# Notebook: fitting a nanobody to a viral EF-Ts dimerisation domain

The target was the dimerisation domain of a translation elongation factor EF-Ts (EF1B) from Colossusvirus; the sequence may be one domain of a longer protein. In cells, EF-Ts helps recharge the elongation factor EF-Tu by promoting nucleotide exchange. The binder was a nanobody, a single antibody domain that grips mainly through three loops, CDR1 to CDR3. Structures and outcomes alike were computed; nothing here was measured.

Target: MSVGRISTYTHSDKITPNKGAAVVKVTCQTDFAAKTDEFIAFADKVAKFSFASLVVAGDISGWKQVIESFPDLEEERQALSKTLKETVTVEDIVILTL

Starting nanobody: QVQLQESGGGLVQAGGSLRLSCAASGNISSIIGEGWYRQAPGKERELVASITSRGSTYYADSVKGRFTISRDNAKNTVYLQMNSLKPEDTAVYYCAAIVYSDPDFDSVDGDIEIYWGQGTQVTVSS

Modelled complex:
Amino acid sequence: MSVGRISTYTHSDKITPNKGAAVVKVTCQTDFAAKTDEFIAFADKVAKFSFASLVVAGDISGWKQVIESFPDLEEERQALSKTLKETVTVEDIVILTL
Amino acid sequence: QVQLQESGGGLVQAGGSLRLSCAASGNISSIIGEGWYRQAPGKERELVASITSRGSTYYADSVKGRFTISRDNAKNTVYLQMNSLKPEDTAVYYCAAIVYSDPDFDSVDGDIEIYWGQGTQVTVSS
């Protein structure tokens, strides 16, 4: 079983409430790392920016597309991995829209 | 908050060109991306082109090679250069800005907000 966090973001805009949602799987190696505020905040930010990437790119197939739009997120992932001394990986991104 | 003002729409013959402008004001440092959407009568609003704050661009397949998005940071203005226009490009064009506010390091409650301009009509006659 993977260790990490499933994070979600639900978006509403002025035109259509609950227009879409993103679900992301972010992994590491230990439960201690997964419970840190820094890991949780990063995972939650990935969900938000994955949805933002859909808005600016029209389609998202994974982490590589997200960081093409928002390369600072890859820097944050690498910095978090260094801080935790673990490999932080964005494994899956699922986005549903109406 | 962010305010967007579009300009540059109008009537043009097929094969012609137009340049749309979107001037942003307000809390512009929080913008993470800007784009152009369009909506034809009876159709859904669709993404046409976008540019992120780091300069990454996206184009819908229907406009690739014909449209170019760019940003003038000194004027806080995004442009959409539309060449080789077709009647199918007829729509109201909307500028949008995506804002993420992360108020400080120990806060994780930043939100994505999307701001829209009023729209500018582009009509391409054959």

Both chains are numbered sequentially. The site on the target was largely helical. Its greasy centre comprised F49, A52, V55, V56 and A57, with lysines K45 and K48 on one side and acids E68, D72 and E76 nearby. Strand residues Y9 and H11 lay at an edge. The starting nanobody set CDR2 over V56, A57 and the E68 to D72 stretch, and CDR3 over the lysines and F49.

## Round 1

The first mutations were S56->R and Y58->L, both in CDR2. Against the target, the double mutant was predicted to perform worse than the starting nanobody, which remained the working design. Y58 had packed against the target's A57 and hydrogen-bonded to its backbone; L58 kept only the packing. S56 had bonded to the backbone of E68, whereas R56 made only slight contact there. Lost polar contacts may explain the drop, but the two changes cannot be separated.

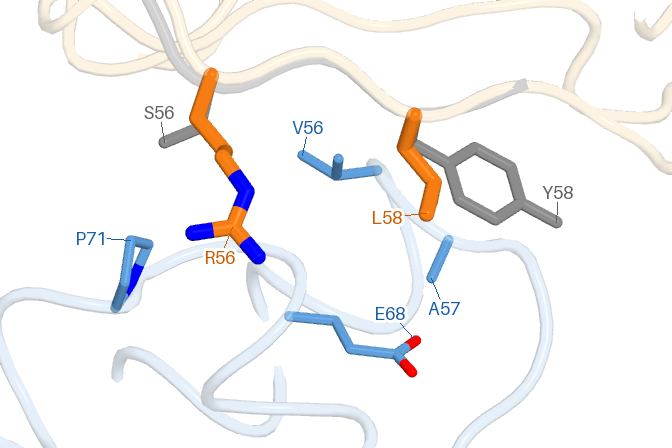
S56->R and Y58->L near target residues V56, A57, E68 and P71, with the old side chains gray, the new ones orange, the target's residues blue, and the old binder laid onto the new pose. Dashes in these pictures mark polar contacts in a single prediction; the text goes by what most predictions agree on, which may be fewer bonds.

## Round 2

Next came Y58->F in CDR2 with D111->E in CDR3. Assuming the binder acquired both, the complex was predicted to be more stable, and the pair entered the working design. F58 gave up tyrosine's hydrogen bond to the backbone of A57 but packed against the target's V56, A57, E68 and S69. E111, like D111 before it, had no firm contact. The broader aromatic packing probably helped, though D111->E was not tested apart.

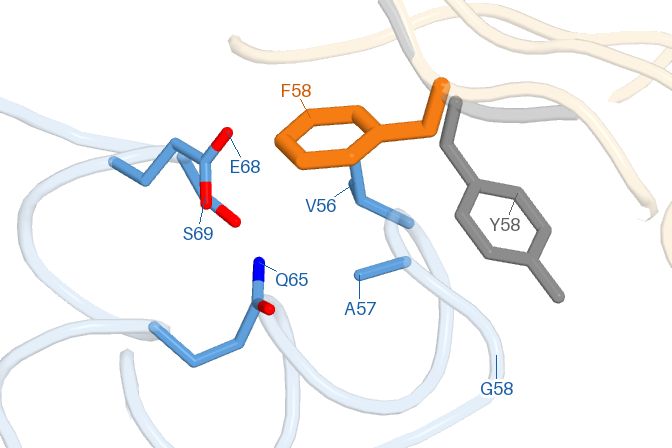
Y58->F near target residues V56, A57, G58, Q65, E68 and S69.

## Round 3

S56->K was made alone in CDR2. For this variant, the interface with the target was predicted to bind better, so K56 was carried forward. S56 had offered one hydrogen bond to the backbone of the target's E68; K56 packed along E68 and formed a salt bridge with it. Opposite charges plausibly account for the gain, even though the binder's R54 lost its packing against P71.

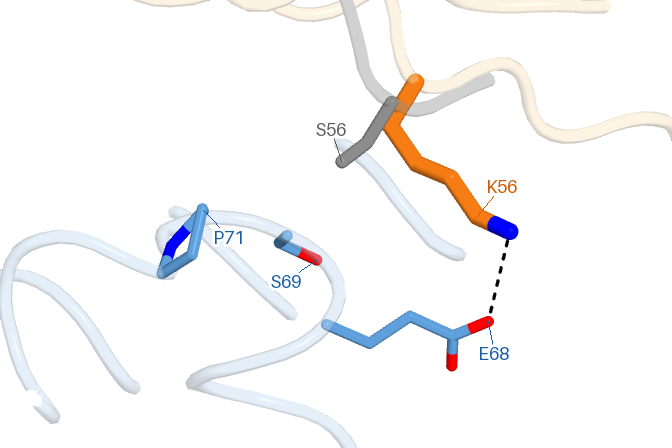
S56->K near target residues E68, S69 and P71.

## Round 4

Two CDR3 mutations followed, I98->L and E113->K. Against the target, this form was predicted to perform worse than the working design, which stayed unchanged. I98 had packed against V55 and V56; L98 shifted to A52 and V55. Residue 113 had no steady contact in either form. The reshaped greasy contact may have fitted less well, but the pair leaves the cause open.

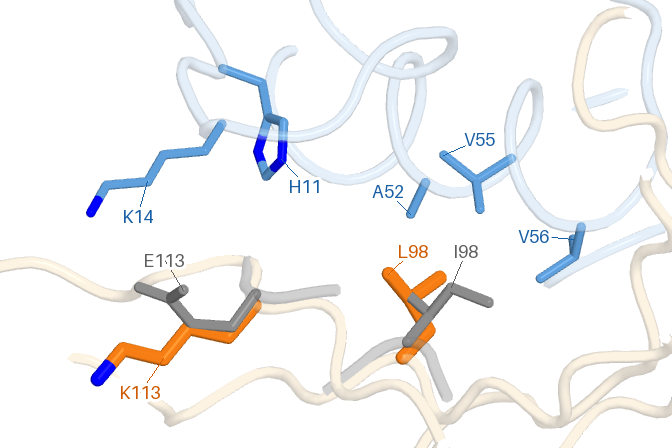
I98->L and E113->K near target residues H11, K14, A52, V55 and V56.

## Round 5

Y100->W and I114->A, both in CDR3, were tried together. Assuming the binder acquired them, the complex was predicted to be far less stable; neither was kept. Y100 had packed against the target's K45 and F49, while W100 kept only F49. I114 had covered H11 and V55, but the small A114 just grazed I15 and T16. Lost greasy surface at 114 is a likely contributor, not an isolated one.

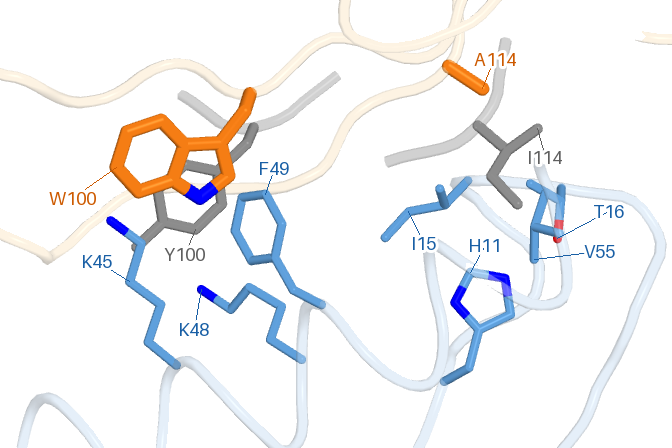
Y100->W and I114->A near target residues H11, I15, T16, K45, K48, F49 and V55.

## Round 6

S29->R in CDR1 was paired with V108->P in CDR3. For this variant, the interface was predicted to bind about as before, and the working design was left alone. Residue 29 had no steady contact before or after. P108 preserved both the packing against the target's A41 and the hydrogen bond from the binder's own backbone to K48, which fits the flat result.

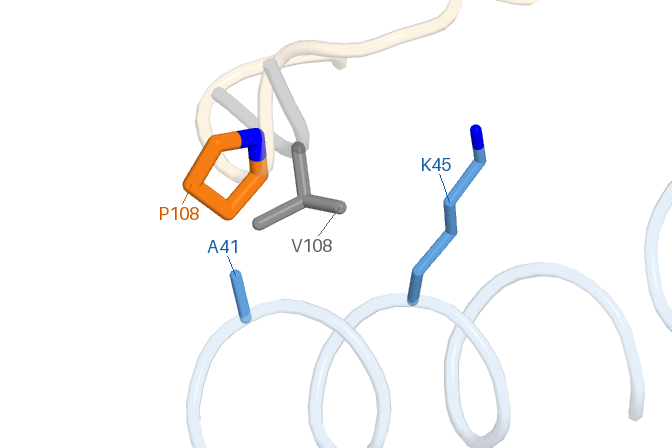
V108->P near target residues A41 and K45.

## Round 7

D106->Y changed one CDR3 residue. Against the target, the mutant was predicted to perform worse than the working design, so D106 stayed. D106 had no steady contact, and Y106 only skimmed K45 and E76. Meanwhile Y100 lost its packing against K45 and T52 lost S69. The bulkier side chain may have disturbed its neighbours without earning a firm contact itself.

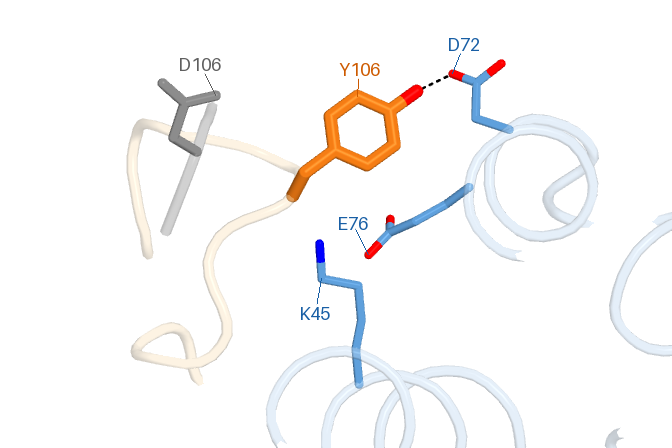
D106->Y near target residues K45, D72 and E76, with the old binder laid onto the new pose.

## Round 8

S50->T and F58->L were combined in CDR2. Assuming the binder acquired both, the complex was predicted to be far less stable, and both were dropped. T50 retained the packing and backbone hydrogen bond at the target's V56. L58 reached only A57 and G58, losing V56, E68 and S69, and R54 lost its salt bridge with D72. The smaller, non-aromatic side chain at 58 is a plausible weak point, though not proven by this pair.

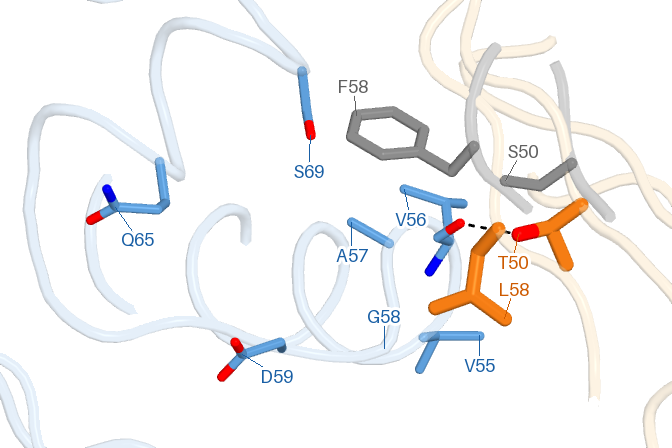
S50->T and F58->L near target residues V55, V56, A57, G58, D59, Q65 and S69.

## Round 9

S29->R returned on its own. For this variant, the interface was predicted to bind no differently, and S29 was retained. Neither serine nor arginine at this CDR1 position touched the target steadily, so the added charge had no evident partner.

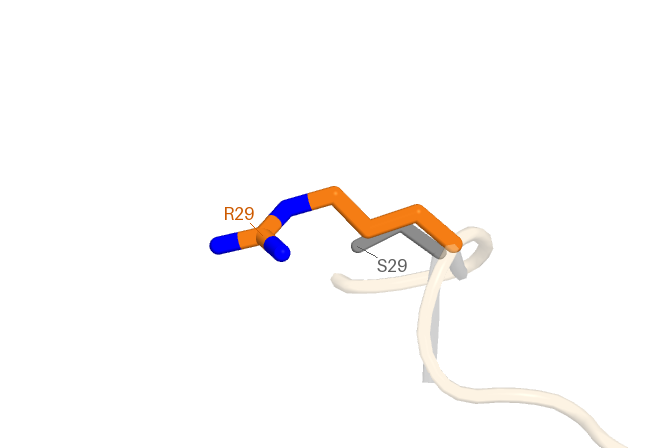
S29->R, with no target residue close enough to be drawn.

## Round 10

T52->G stripped a CDR2 side chain. Against the target, this form was predicted to perform far worse than the working design, which stood. T52 had packed against the target's S69; G52 made only faint contact with P71 and D72, and the modelled pose changed. Glycine has no side chain to restore that packing, and its flexibility may have contributed to the shift.

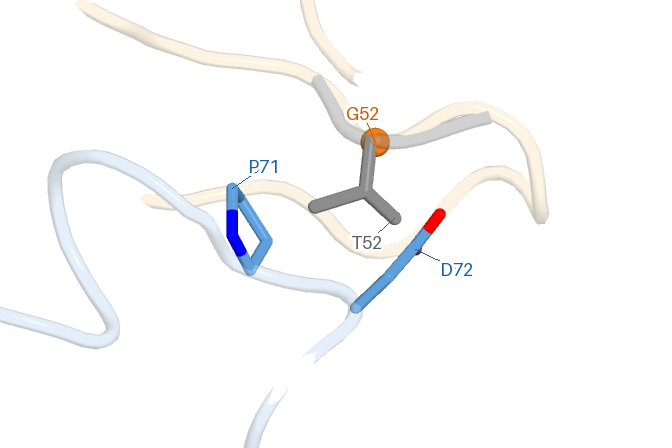
T52->G near target residues P71 and D72, with the old binder laid onto the new pose.

## Round 11

F58->L in CDR2 was joined by D102->A in CDR3. Assuming the binder acquired both, the complex was predicted to be far less stable, and the working design did not change. L58 held only the target's A57, where F58 had also covered V56, E68 and S69. Residue 102 had no steady contact in either form. The reduced packing at 58 is the more visible loss, but the pair does not isolate it.

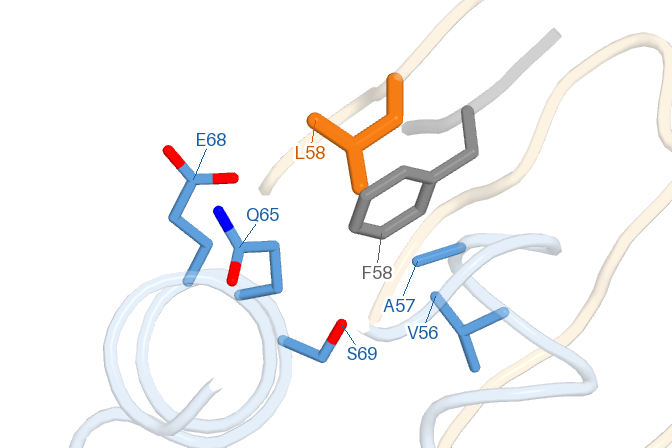
F58->L near target residues V56, A57, Q65, E68 and S69.

## Round 12

Y100->I and D102->T altered CDR3. For this variant, the interface was predicted to bind far worse, and neither mutation was adopted. I100 stayed against F49 and touched K48, but lost Y100's packing on K45. T102 added only a slight touch to K48. I112 gained greasy contacts, while I32, V108 and I114 each lost one. Losing the aromatic ring at 100 may have mattered, with the second mutation a complication.

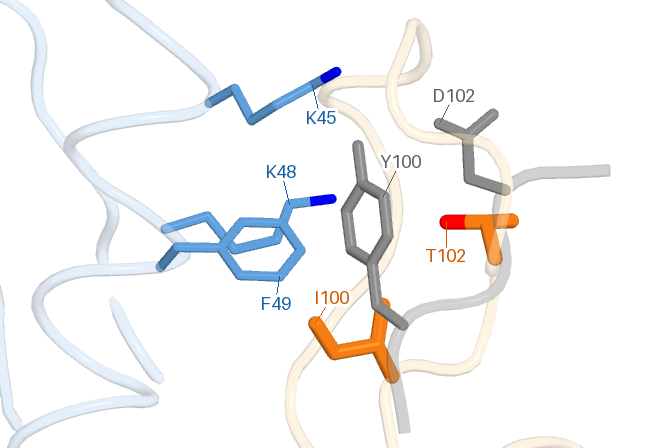
Y100->I and D102->T near target residues K45, K48 and F49.

## Round 13

F58->K in CDR2 came with D109->Q in CDR3. Against the target, the pair was predicted to perform far worse than the working design, so both were rejected. K58 packed only against A57, and no salt bridge to E68 appeared. Residue 109 just brushed K48 before and after. A charged chain probably suited this greasy contact less well than phenylalanine, although D109->Q was present too.

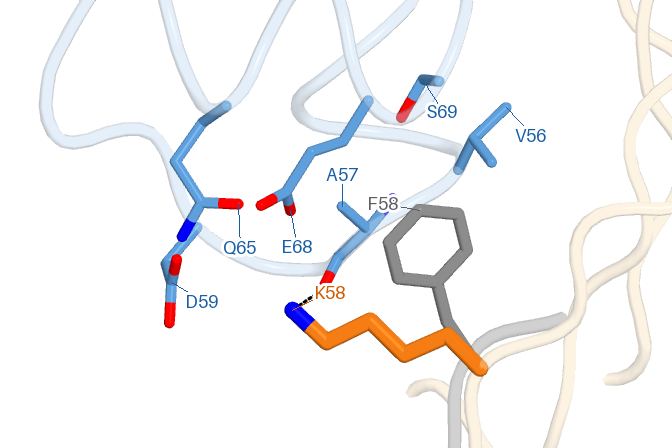
F58->K near target residues V56, A57, D59, Q65, E68 and S69.

## Round 14

S50->I in CDR2 and Y100->W in CDR3 were tested together. Assuming the binder acquired both, the complex was predicted to be far less stable, and neither was kept. S50 had packed and hydrogen-bonded at V56, and Y100 had covered K45 and F49. The model gave no reliable placement for the mutant, so its contacts cannot explain the result.

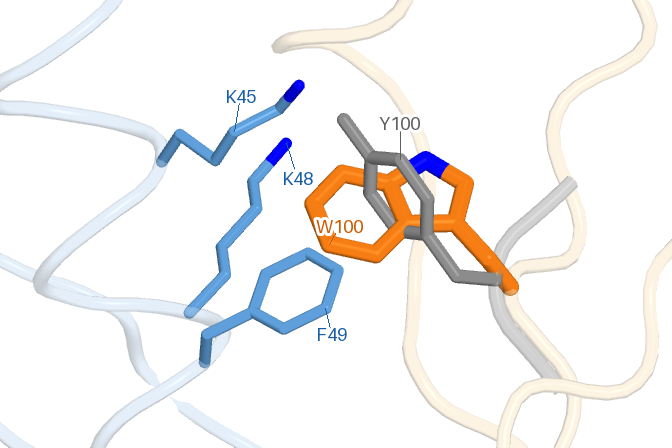
Y100->W near target residues K45, K48 and F49.

## Round 15

G33->A in CDR1 was paired with D102->A in CDR3. For this variant, the interface was predicted to bind better, and both entered the working design. A33 gained packing against the target's V56, which G33 had lacked. A102, like D102, had no steady contact, but nearby F105 now packed against F49 and D72 and hydrogen-bonded through its own backbone to K45. The added contacts fit the gain; neither mutation can claim it alone.

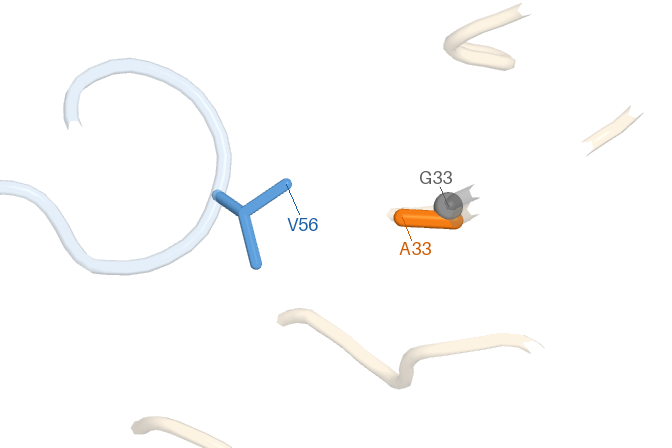
G33->A near target residue V56.

## Round 16

Y100->S was made alone in CDR3. Against the target, this form was predicted to perform worse than the working design, so Y100 remained. S100 formed a hydrogen bond to K48 but lost the packing on K45 and F49. One polar contact probably did not repay the lost aromatic surface.

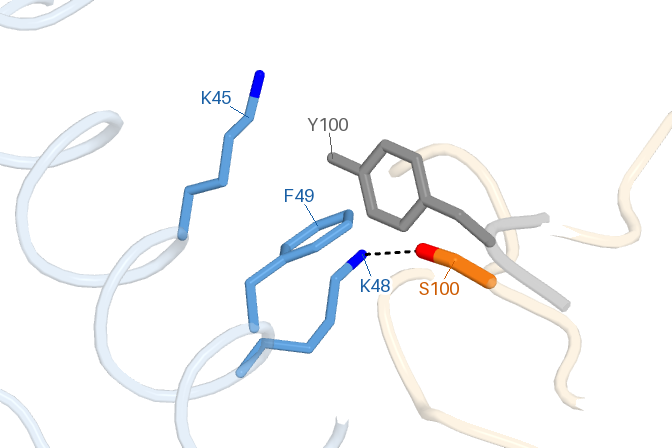
Y100->S near target residues K45, K48 and F49.

## The resulting design

The best design was the one reached in Round 15, carrying G33->A, S56->K, Y58->F, D102->A and D111->E. It was predicted to bind far better than the starting nanobody.

Final nanobody: QVQLQESGGGLVQAGGSLRLSCAASGNISSIIAEGWYRQAPGKERELVASITSRGKTFYADSVKGRFTISRDNAKNTVYLQMNSLKPEDTAVYYCAAIVYSAPDFDSVDGEIEIYWGQGTQVTVSS

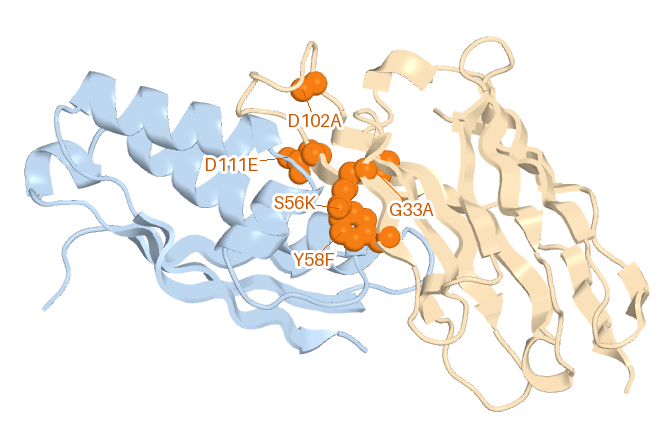
The whole final complex, with the target pale blue, the binder pale orange, and the side chains that differ from the start shown as orange spheres.

## What this target wants from a binder

The predictions favor a broad aromatic at 58, over the target's V56, A57, E68 and S69. Phenylalanine did best there; leucine and lysine accompanied losses, always alongside another mutation. At 100, tyrosine over K45 and F49 was favored: serine alone was worse, and tryptophan and isoleucine fared badly in pairs.

Position 56 suits lysine, which can pair with the acidic E68. Arginine there was tried only beside Y58->L, so it remains unresolved. T52 should keep its side chain, since glycine alone was far worse. Alanine at 33 looks useful against V56, but its benefit is tied to D102->A.

Greasy I98 and I114 are sensible to keep, though their replacements were tested only in company. D106 sits near the like-charged E76, yet tyrosine there was still worse. Position 29 offers little leverage. Above all, avoid trading broad packing at the greasy centre for a lone polar contact, and avoid bulk that finds no firm partner.